The target is a DUF736 domain-containing protein from Sphingopyxis. Its binding site spans several strands and their loops, where many acidic side chains lie among aromatic and other nonpolar ones.

Target sequence: MIIGTLTGSASHGFSGMIETVAYQAHITLESLPDFGGEDDPDWRILVGNPANEAEIGAGWNRTLAGHPYIEIMIDDPGLPAPLYAHLTQRLPDKRKYSIRWIRGDDGE

Starting minibinder, 87 residues: MIVVQRKNGKIFILIKRRDKDGNLVIYVRVFNADGTPVRDRTYIYVFDKDGYLIAAAYIDKDGNITPMRPFDWRRRRFITPKEIIER

Predicted structure:
């Protein structure tokens, strides 16, 4: 289930909209440094404008059968439970990414 | 100690120190590839002696400290910050 669209790249970060019936937000993914831990997030997820932004989630670079994607988790007061999704590129526009909701039994 | 990393087209400068409680405090500055700063902020991450992230904040150009919600990567969830990092 696609719940939104982001625009960007790994080198510039991502921004766009999550739009579900109950939750609508403009989010931004910004890169994190490598802190040296195992499976540390690669991205932080922000909501709001720069004057009032809040961190609501994290993202991890993943690969499945040689294809990169970003696993994200969002935990925001407006959500009844943590939201998990995969960001995958939507060709032919190399900068366009779909937010694919993952139903939460695995939480991975 | 100072560490320089290149990741995702950005340059990160990490300054690591211990605080009086033995926590690892990491200050982070982020720059674009051309050397201009991203957001003009210094980020602060605090890890306890066991390696868990327990607090995060940033310092803006005017010296104001804004707390952030830390992410517990081992539990894959955000936790309530226990305290604000002092400068």

The binder meets one target stretch from Glu30 to Phe35, another from Pro50 to Trp60, and neighbors including Arg44, Met73 and Asp75. All structures and effects on binding described here are computed predictions, not measurements. Each mutant is built on the running best, initially the starting design, and its changes are kept only where stated.

## Mutant 1: Leu14Pro

Leu14, in the binder's second strand, rests against target Pro33. With proline here, the design is a poorer predicted binder. Pro14 makes no lasting target contact, and because proline lacks a backbone NH, it probably also disturbs strand pairing.

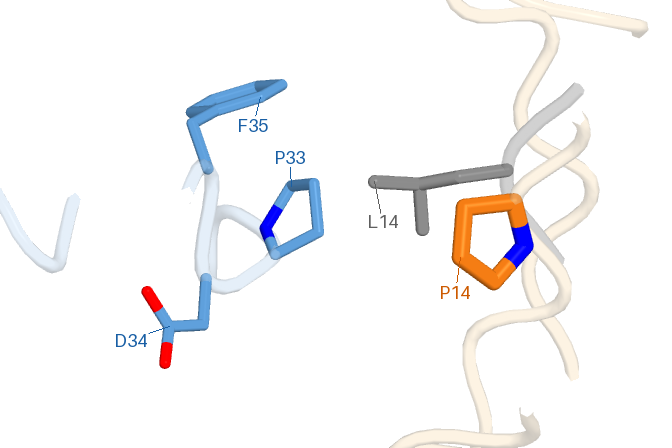
Leu14Pro, with the old side chain in gray, the new in orange, and target Pro33, Asp34 and Phe35 in blue. Throughout, dashed lines are the polar contacts of just the one model drawn; only those that persist from model to model count as bonds in the text.

## Mutant 2: Arg69Ser

The binder's loop residue Arg69 hydrogen-bonds to the backbone of target Asp75. Predicted binding is essentially unchanged by serine. Ser69 only grazes target Glu55, but the backbone of binder Phe71 gains a hydrogen bond to that glutamate, which may offset the loss.

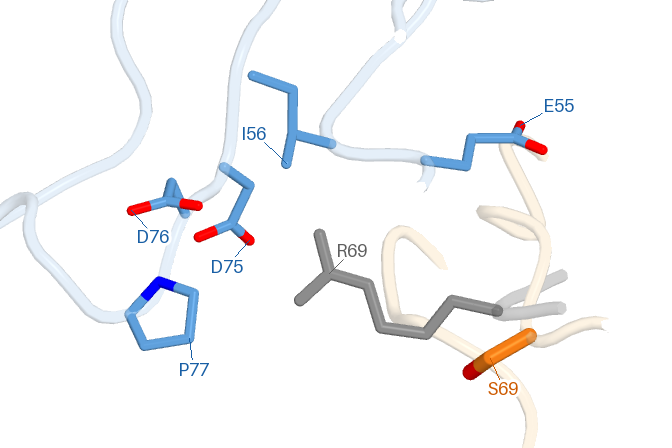
Arg69Ser beside target Glu55, Asp75 and Asp76.

## Mutant 3: Gln5Val + Arg39Gly + Tyr43Gln

In the binder's strands, Gln5 hydrogen-bonds to the backbone of target Asp34, and Tyr43 to target Arg44. Its loop residue Arg39 forms salt bridges with target Glu30 and Glu53. The mutant underperforms in silico and cannot be placed reliably on the target. Removing several polar anchors at once is a plausible cause, though their effects cannot be separated.

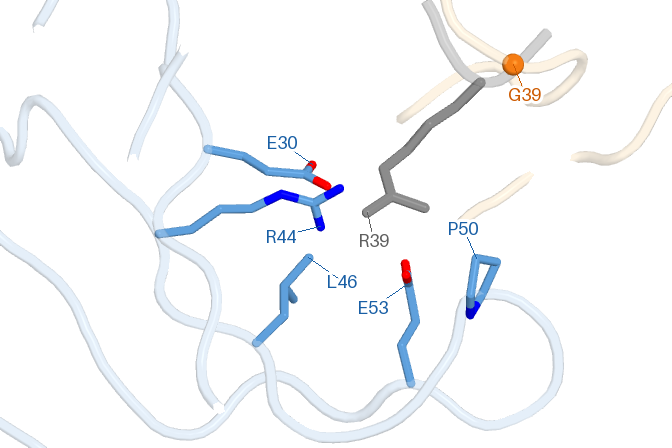
Arg39Gly with target Glu30, Arg44 and Glu53.

## Mutant 4: Arg39Lys + Tyr45Ile + Phe71Leu

Binder Arg39 pairs with target Glu30 and Glu53. Of the two strand residues, Tyr45 touches target Phe35, and Phe71 covers target Ala58, Trp60 and Met73. The modelled interaction stays about as strong. Lys39 keeps both salt bridges and Ile45 still meets target Phe35, while Leu71 reaches only target Met73. Preserving charge and nonpolar character seems to make this combination tolerable.

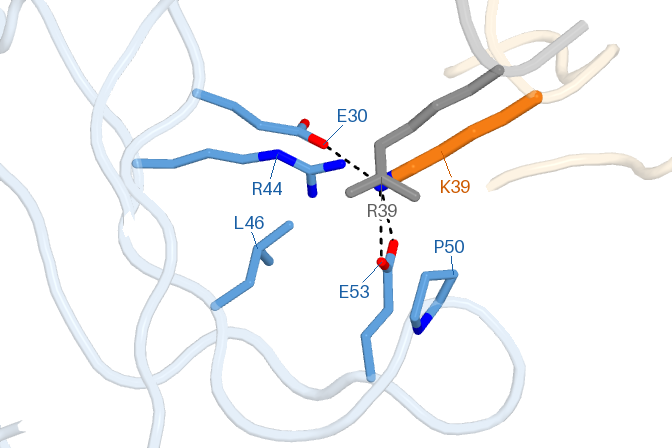
Arg39Lys near target Glu30, Arg44 and Glu53.

## Mutant 5: Gln5Lys + Lys7Phe + Arg39Lys

From the binder's first strand, Gln5 and Lys7 hydrogen-bond to the target backbone at Asp34 and Leu32, respectively. Lys7 also pairs with target Asp42, as Arg39 does with target Glu30 and Glu53. Predicted binding is sharply reduced, and no dependable bound arrangement emerges. Lys39 is tolerated in mutant 4, so suspicion falls on the first strand, where phenylalanine cannot supply the polar interactions of Lys7.

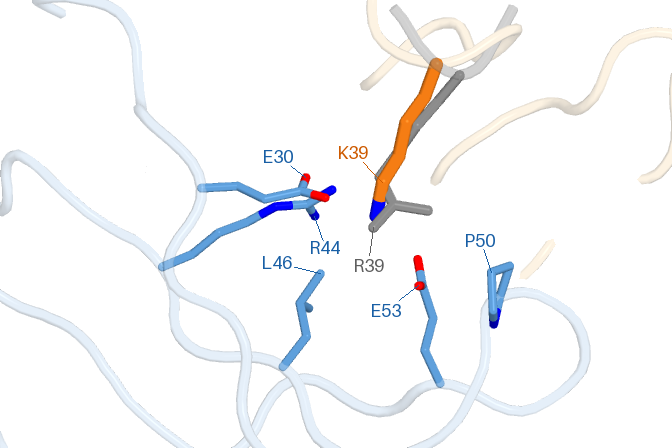
Arg39Lys, with the mutant superimposed on the earlier pose, near target Glu30, Arg44 and Glu53.

## Mutant 6: Phe12Tyr + Leu14Gln + Arg41His

The binder's second-strand residues Phe12 and Leu14 both touch target Pro33, while its loop residue Arg41 engages target Glu53 and the Pro50 backbone. These changes are predicted to impair binding. Tyr12 adds hydrogen bonding to target Ser31, but Gln14 only brushes the target, His41 has no stable partner, and binder Val28 leaves target Pro33. The losses apparently outweigh the gain.

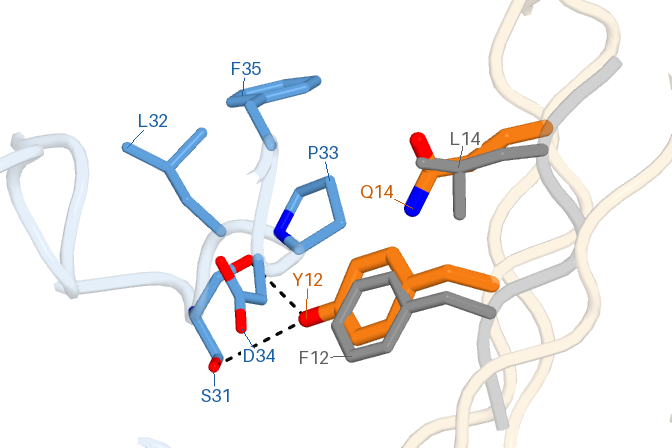
Phe12Tyr + Leu14Gln along target Ser31 to Phe35.

## Mutant 7: Phe12Tyr + Tyr43Val + Arg69Met

Binder Phe12 lies along target Ser31 to Pro33, while Tyr43 and Arg69 hydrogen-bond to target Arg44 and the Asp75 backbone, respectively. The modelled interaction gets weaker. Tyr12 bonds to the backbone of target Ser31, but Val43 hardly reaches target Arg44 and Met69 finds no lasting contact. Since position 69 tolerates serine, the changes at 12 and 43 are likelier causes.

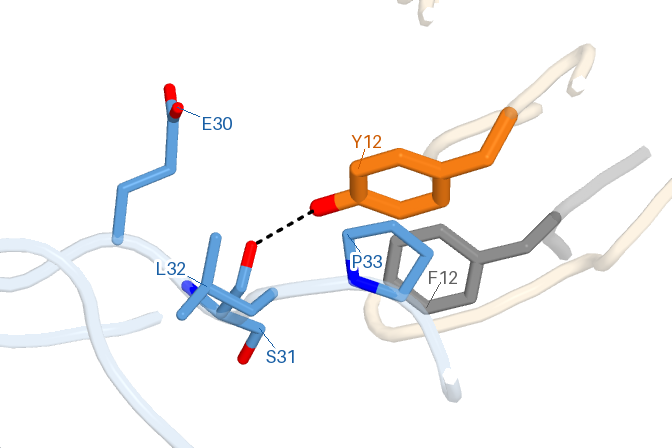
Phe12Tyr beside target Ser31, Leu32 and Pro33.

## Mutant 8: Arg39Lys + Arg69Gly + Arg87Gln

All three arginines lie in binder loops: Arg39 bridges target Glu30 and Glu53, Arg69 bonds to the backbone of target Asp75, and Arg87 has no regular partner. The mutant outperforms the starting design in silico and becomes the running best. Lys39 keeps both salt bridges without closely approaching target Arg44, Gly69 skims target Glu55, and Gln87 remains unengaged. Less repulsion between positive charges may help, but Lys39 stays near that arginine in mutant 4, so the explanation is tentative.

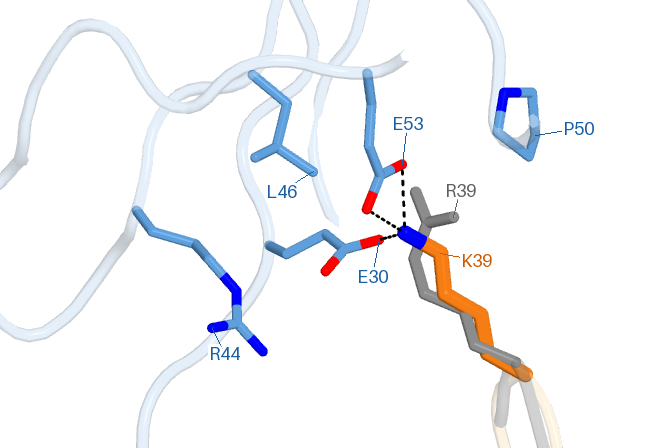
Arg39Lys among target Glu30, Arg44 and Glu53.

## Mutant 9: Gly69Arg + Pro70Val + Glu86Leu

Where a binder loop enters the seventh strand, Gly69 and Pro70 lightly touch target Glu55. Binder Glu86, near the chain's end, has no consistent contact. Predicted binding is improved, and all three changes join the running best. The restored Arg69 hydrogen-bonds to the backbone of target Glu55, and Val70 packs against the same residue. Valine favors strands and may let this segment align better, although no change is tested alone.

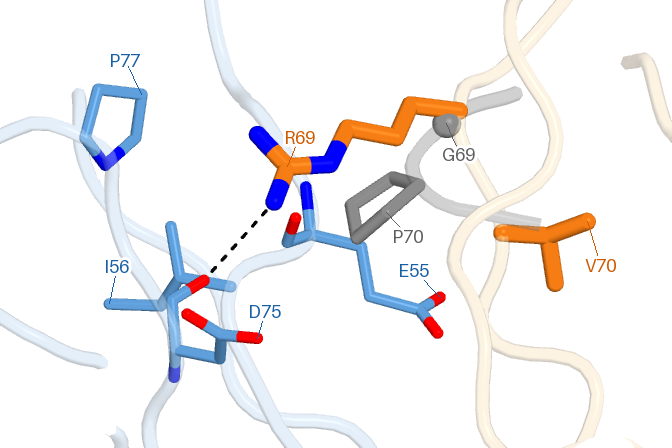
Gly69Arg + Pro70Val with target Glu55, Ile56 and Asp75.

## Mutant 10: Thr80Trp

Thr80 occupies a binder loop without engaging the target. Tryptophan leaves predicted binding about the same. It also finds no partner, suggesting that a large nonpolar surface adds little unless it meets the target.

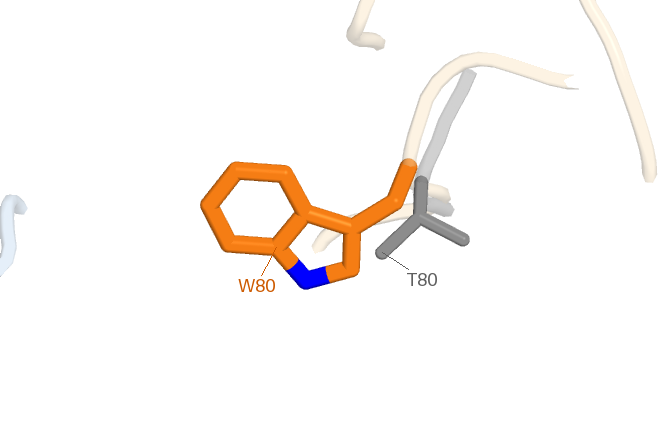
Thr80Trp, with no target residue near enough to draw.

## Mutant 11: Asn8Ser + Met68Val + Phe78Tyr

In the binder's loops, Asn8 contacts target Ser31 and Trp43, and Met68 grazes target Arg44. Phe78, in its eighth strand, sits against target Ile56 and Asp75. This mutant is a far poorer predicted binder. Ser8 switches to target Ser11, Val68 disengages, and Tyr78 bonds to the target backbone at Ile56 and Asp75. Meanwhile binder Gln5 and Lys7 lose their hydrogen bonds to the target backbone, which may explain much of the decline.

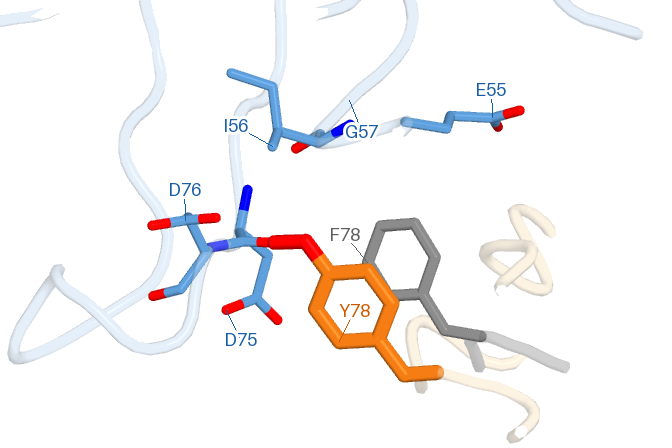
Phe78Tyr beside target Ile56, Gly57 and Asp75.

## Mutant 12: Tyr52Lys

Binder Tyr52 is a loop residue with no persistent target contact. The lysine mutant underperforms in silico. Lys52 is equally unengaged, and binder Tyr43 even gains packing against target Arg44, so the contacts do not explain the result.

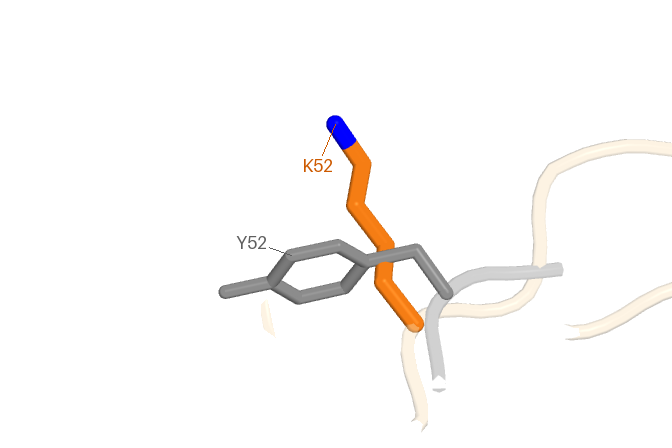
Tyr52Lys, with no target residue within drawing range.

## Mutant 13: Phe78Thr

The ring of binder Phe78 leans on target Ile56 and Asp75. Threonine is predicted to improve binding and is carried into the running best. Thr78 retains both contacts and hydrogen-bonds to target Asp75 through its side chain and backbone. Binder Tyr43 also gains a hydrogen bond to target Glu53. A compact, strand-favoring residue with a hydroxyl probably suits the neighboring carboxylate better than a phenyl ring does.

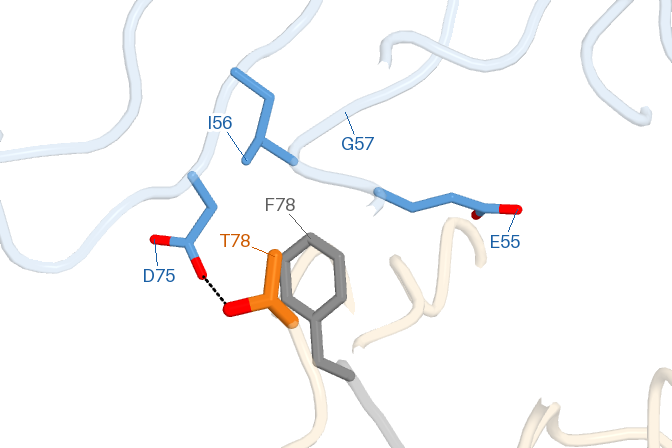
Phe78Thr beside target Ile56, Gly57 and Asp75.

## Mutant 14: Gln87Arg

Gln87, the binder's terminal residue, makes no sustained target contact. When the original arginine returns, predicted binding is practically unchanged. Arg87 has no partner either, which suggests that this position contributes little to the gain in mutant 8.

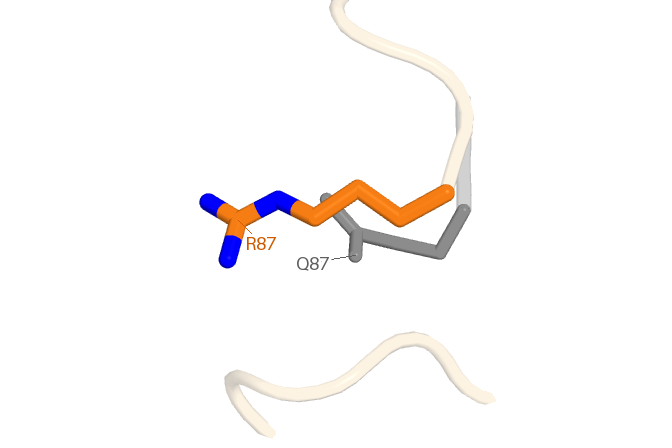
Gln87Arg, with no target residue close enough to show.

## Mutant 15: Asn8Ile + Lys16Met + Tyr45Val

Binder Asn8 hydrogen-bonds to target Ser31, and second-strand Lys16 brushes target Phe35. Tyr45, in the fourth strand, packs against that ring and hydrogen-bonds to target Arg44 and Glu55. The modelled interaction gets much weaker. Ile8 moves to target Ala10 and Ser11, Met16 loses contact, and Val45 scarcely reaches target Phe35. Lost hydrogen bonds are a likely cause. Mutant 4 tolerates Ile45, but in a background where Tyr45 makes no such bonds.

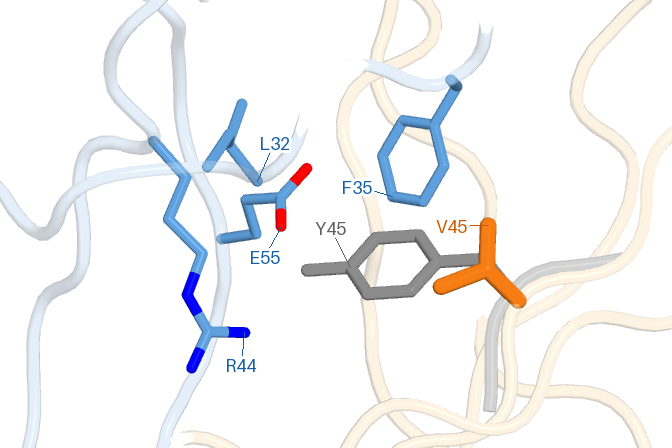
Tyr45Val with target Phe35, Arg44 and Glu55.

## Mutant 16: Arg75Lys + Arg77His + Thr78His

The binder's loop residue Arg75 has no stable contact. In its eighth strand, Arg77 grazes target Asp75 and Thr78 hydrogen-bonds to it. Predicted binding is greatly reduced. The binder shifts, placing His77 against target Tyr84 and leaving His78 in marginal contact with target Glu71 and Glu108. Loss of the threonine anchor may drive the movement, though the other changes could contribute.

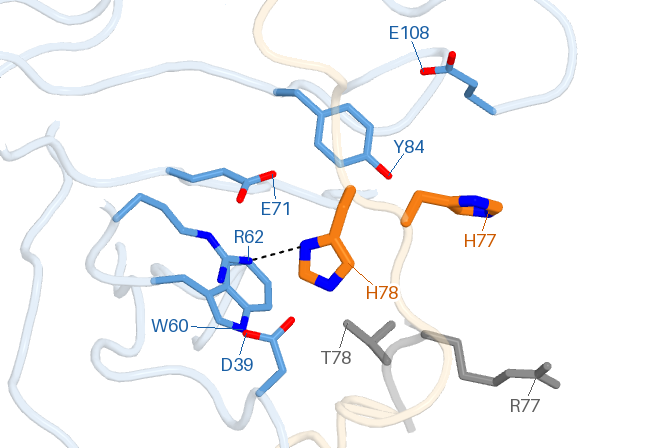
Arg77His + Thr78His, with the old binder superimposed on the new pose, near target Glu71, Tyr84 and Glu108.

## What the predictions favor

The overall best is mutant 13, which differs from the start by Arg39Lys + Pro70Val + Phe78Thr + Glu86Leu + Arg87Gln. It is a far better predicted binder than the starting design, and its interface is modelled with confidence.

Final sequence: MIVVQRKNGKIFILIKRRDKDGNLVIYVRVFNADGTPVKDRTYIYVFDKDGYLIAAAYIDKDGNITPMRVFDWRRRRTITPKEIILQ

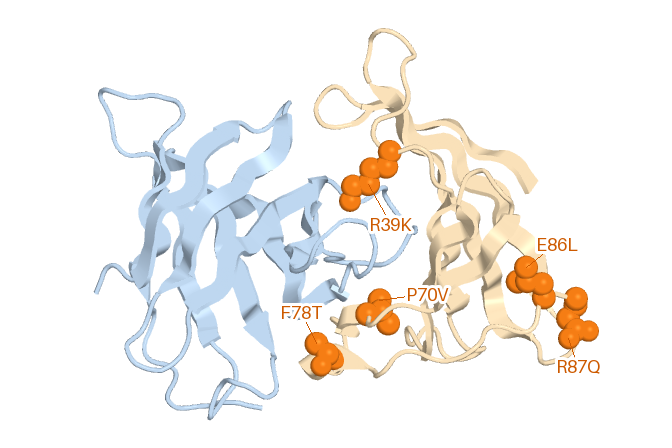
The final complex, with the target in pale blue, the binder in pale orange, and side chains that differ from the start as orange spheres.

Along target Ser31 to Phe35, the predictions favor polar anchors beside a nonpolar patch. Binder Gln5, Lys7 and Asn8 supply hydrogen bonds, while Phe12, Leu14, Ile26, Val28 and Phe47 cover target Pro33 and Phe35.

In the charged center, they favor positive side chains at binder positions 39 and 41, facing target Glu30 and Glu53. Tyrosines at 43 and 45 combine packing with hydrogen bonds around target Arg44, Glu53 and Glu55.

Farther along, the favored binder has Arg69 and Val70 near target Glu55, with Phe71 and Trp73 covering the surface around target Met73 and Trp60. The clearest single preference is for threonine at binder position 78, hydrogen-bonded to target Asp75.

The predictions argue against proline at binder position 14, lysine at 52, and combinations that strip away the polar anchors or the cover over target Pro33. New hydrogen bonds appear most useful when the existing anchors stay in place.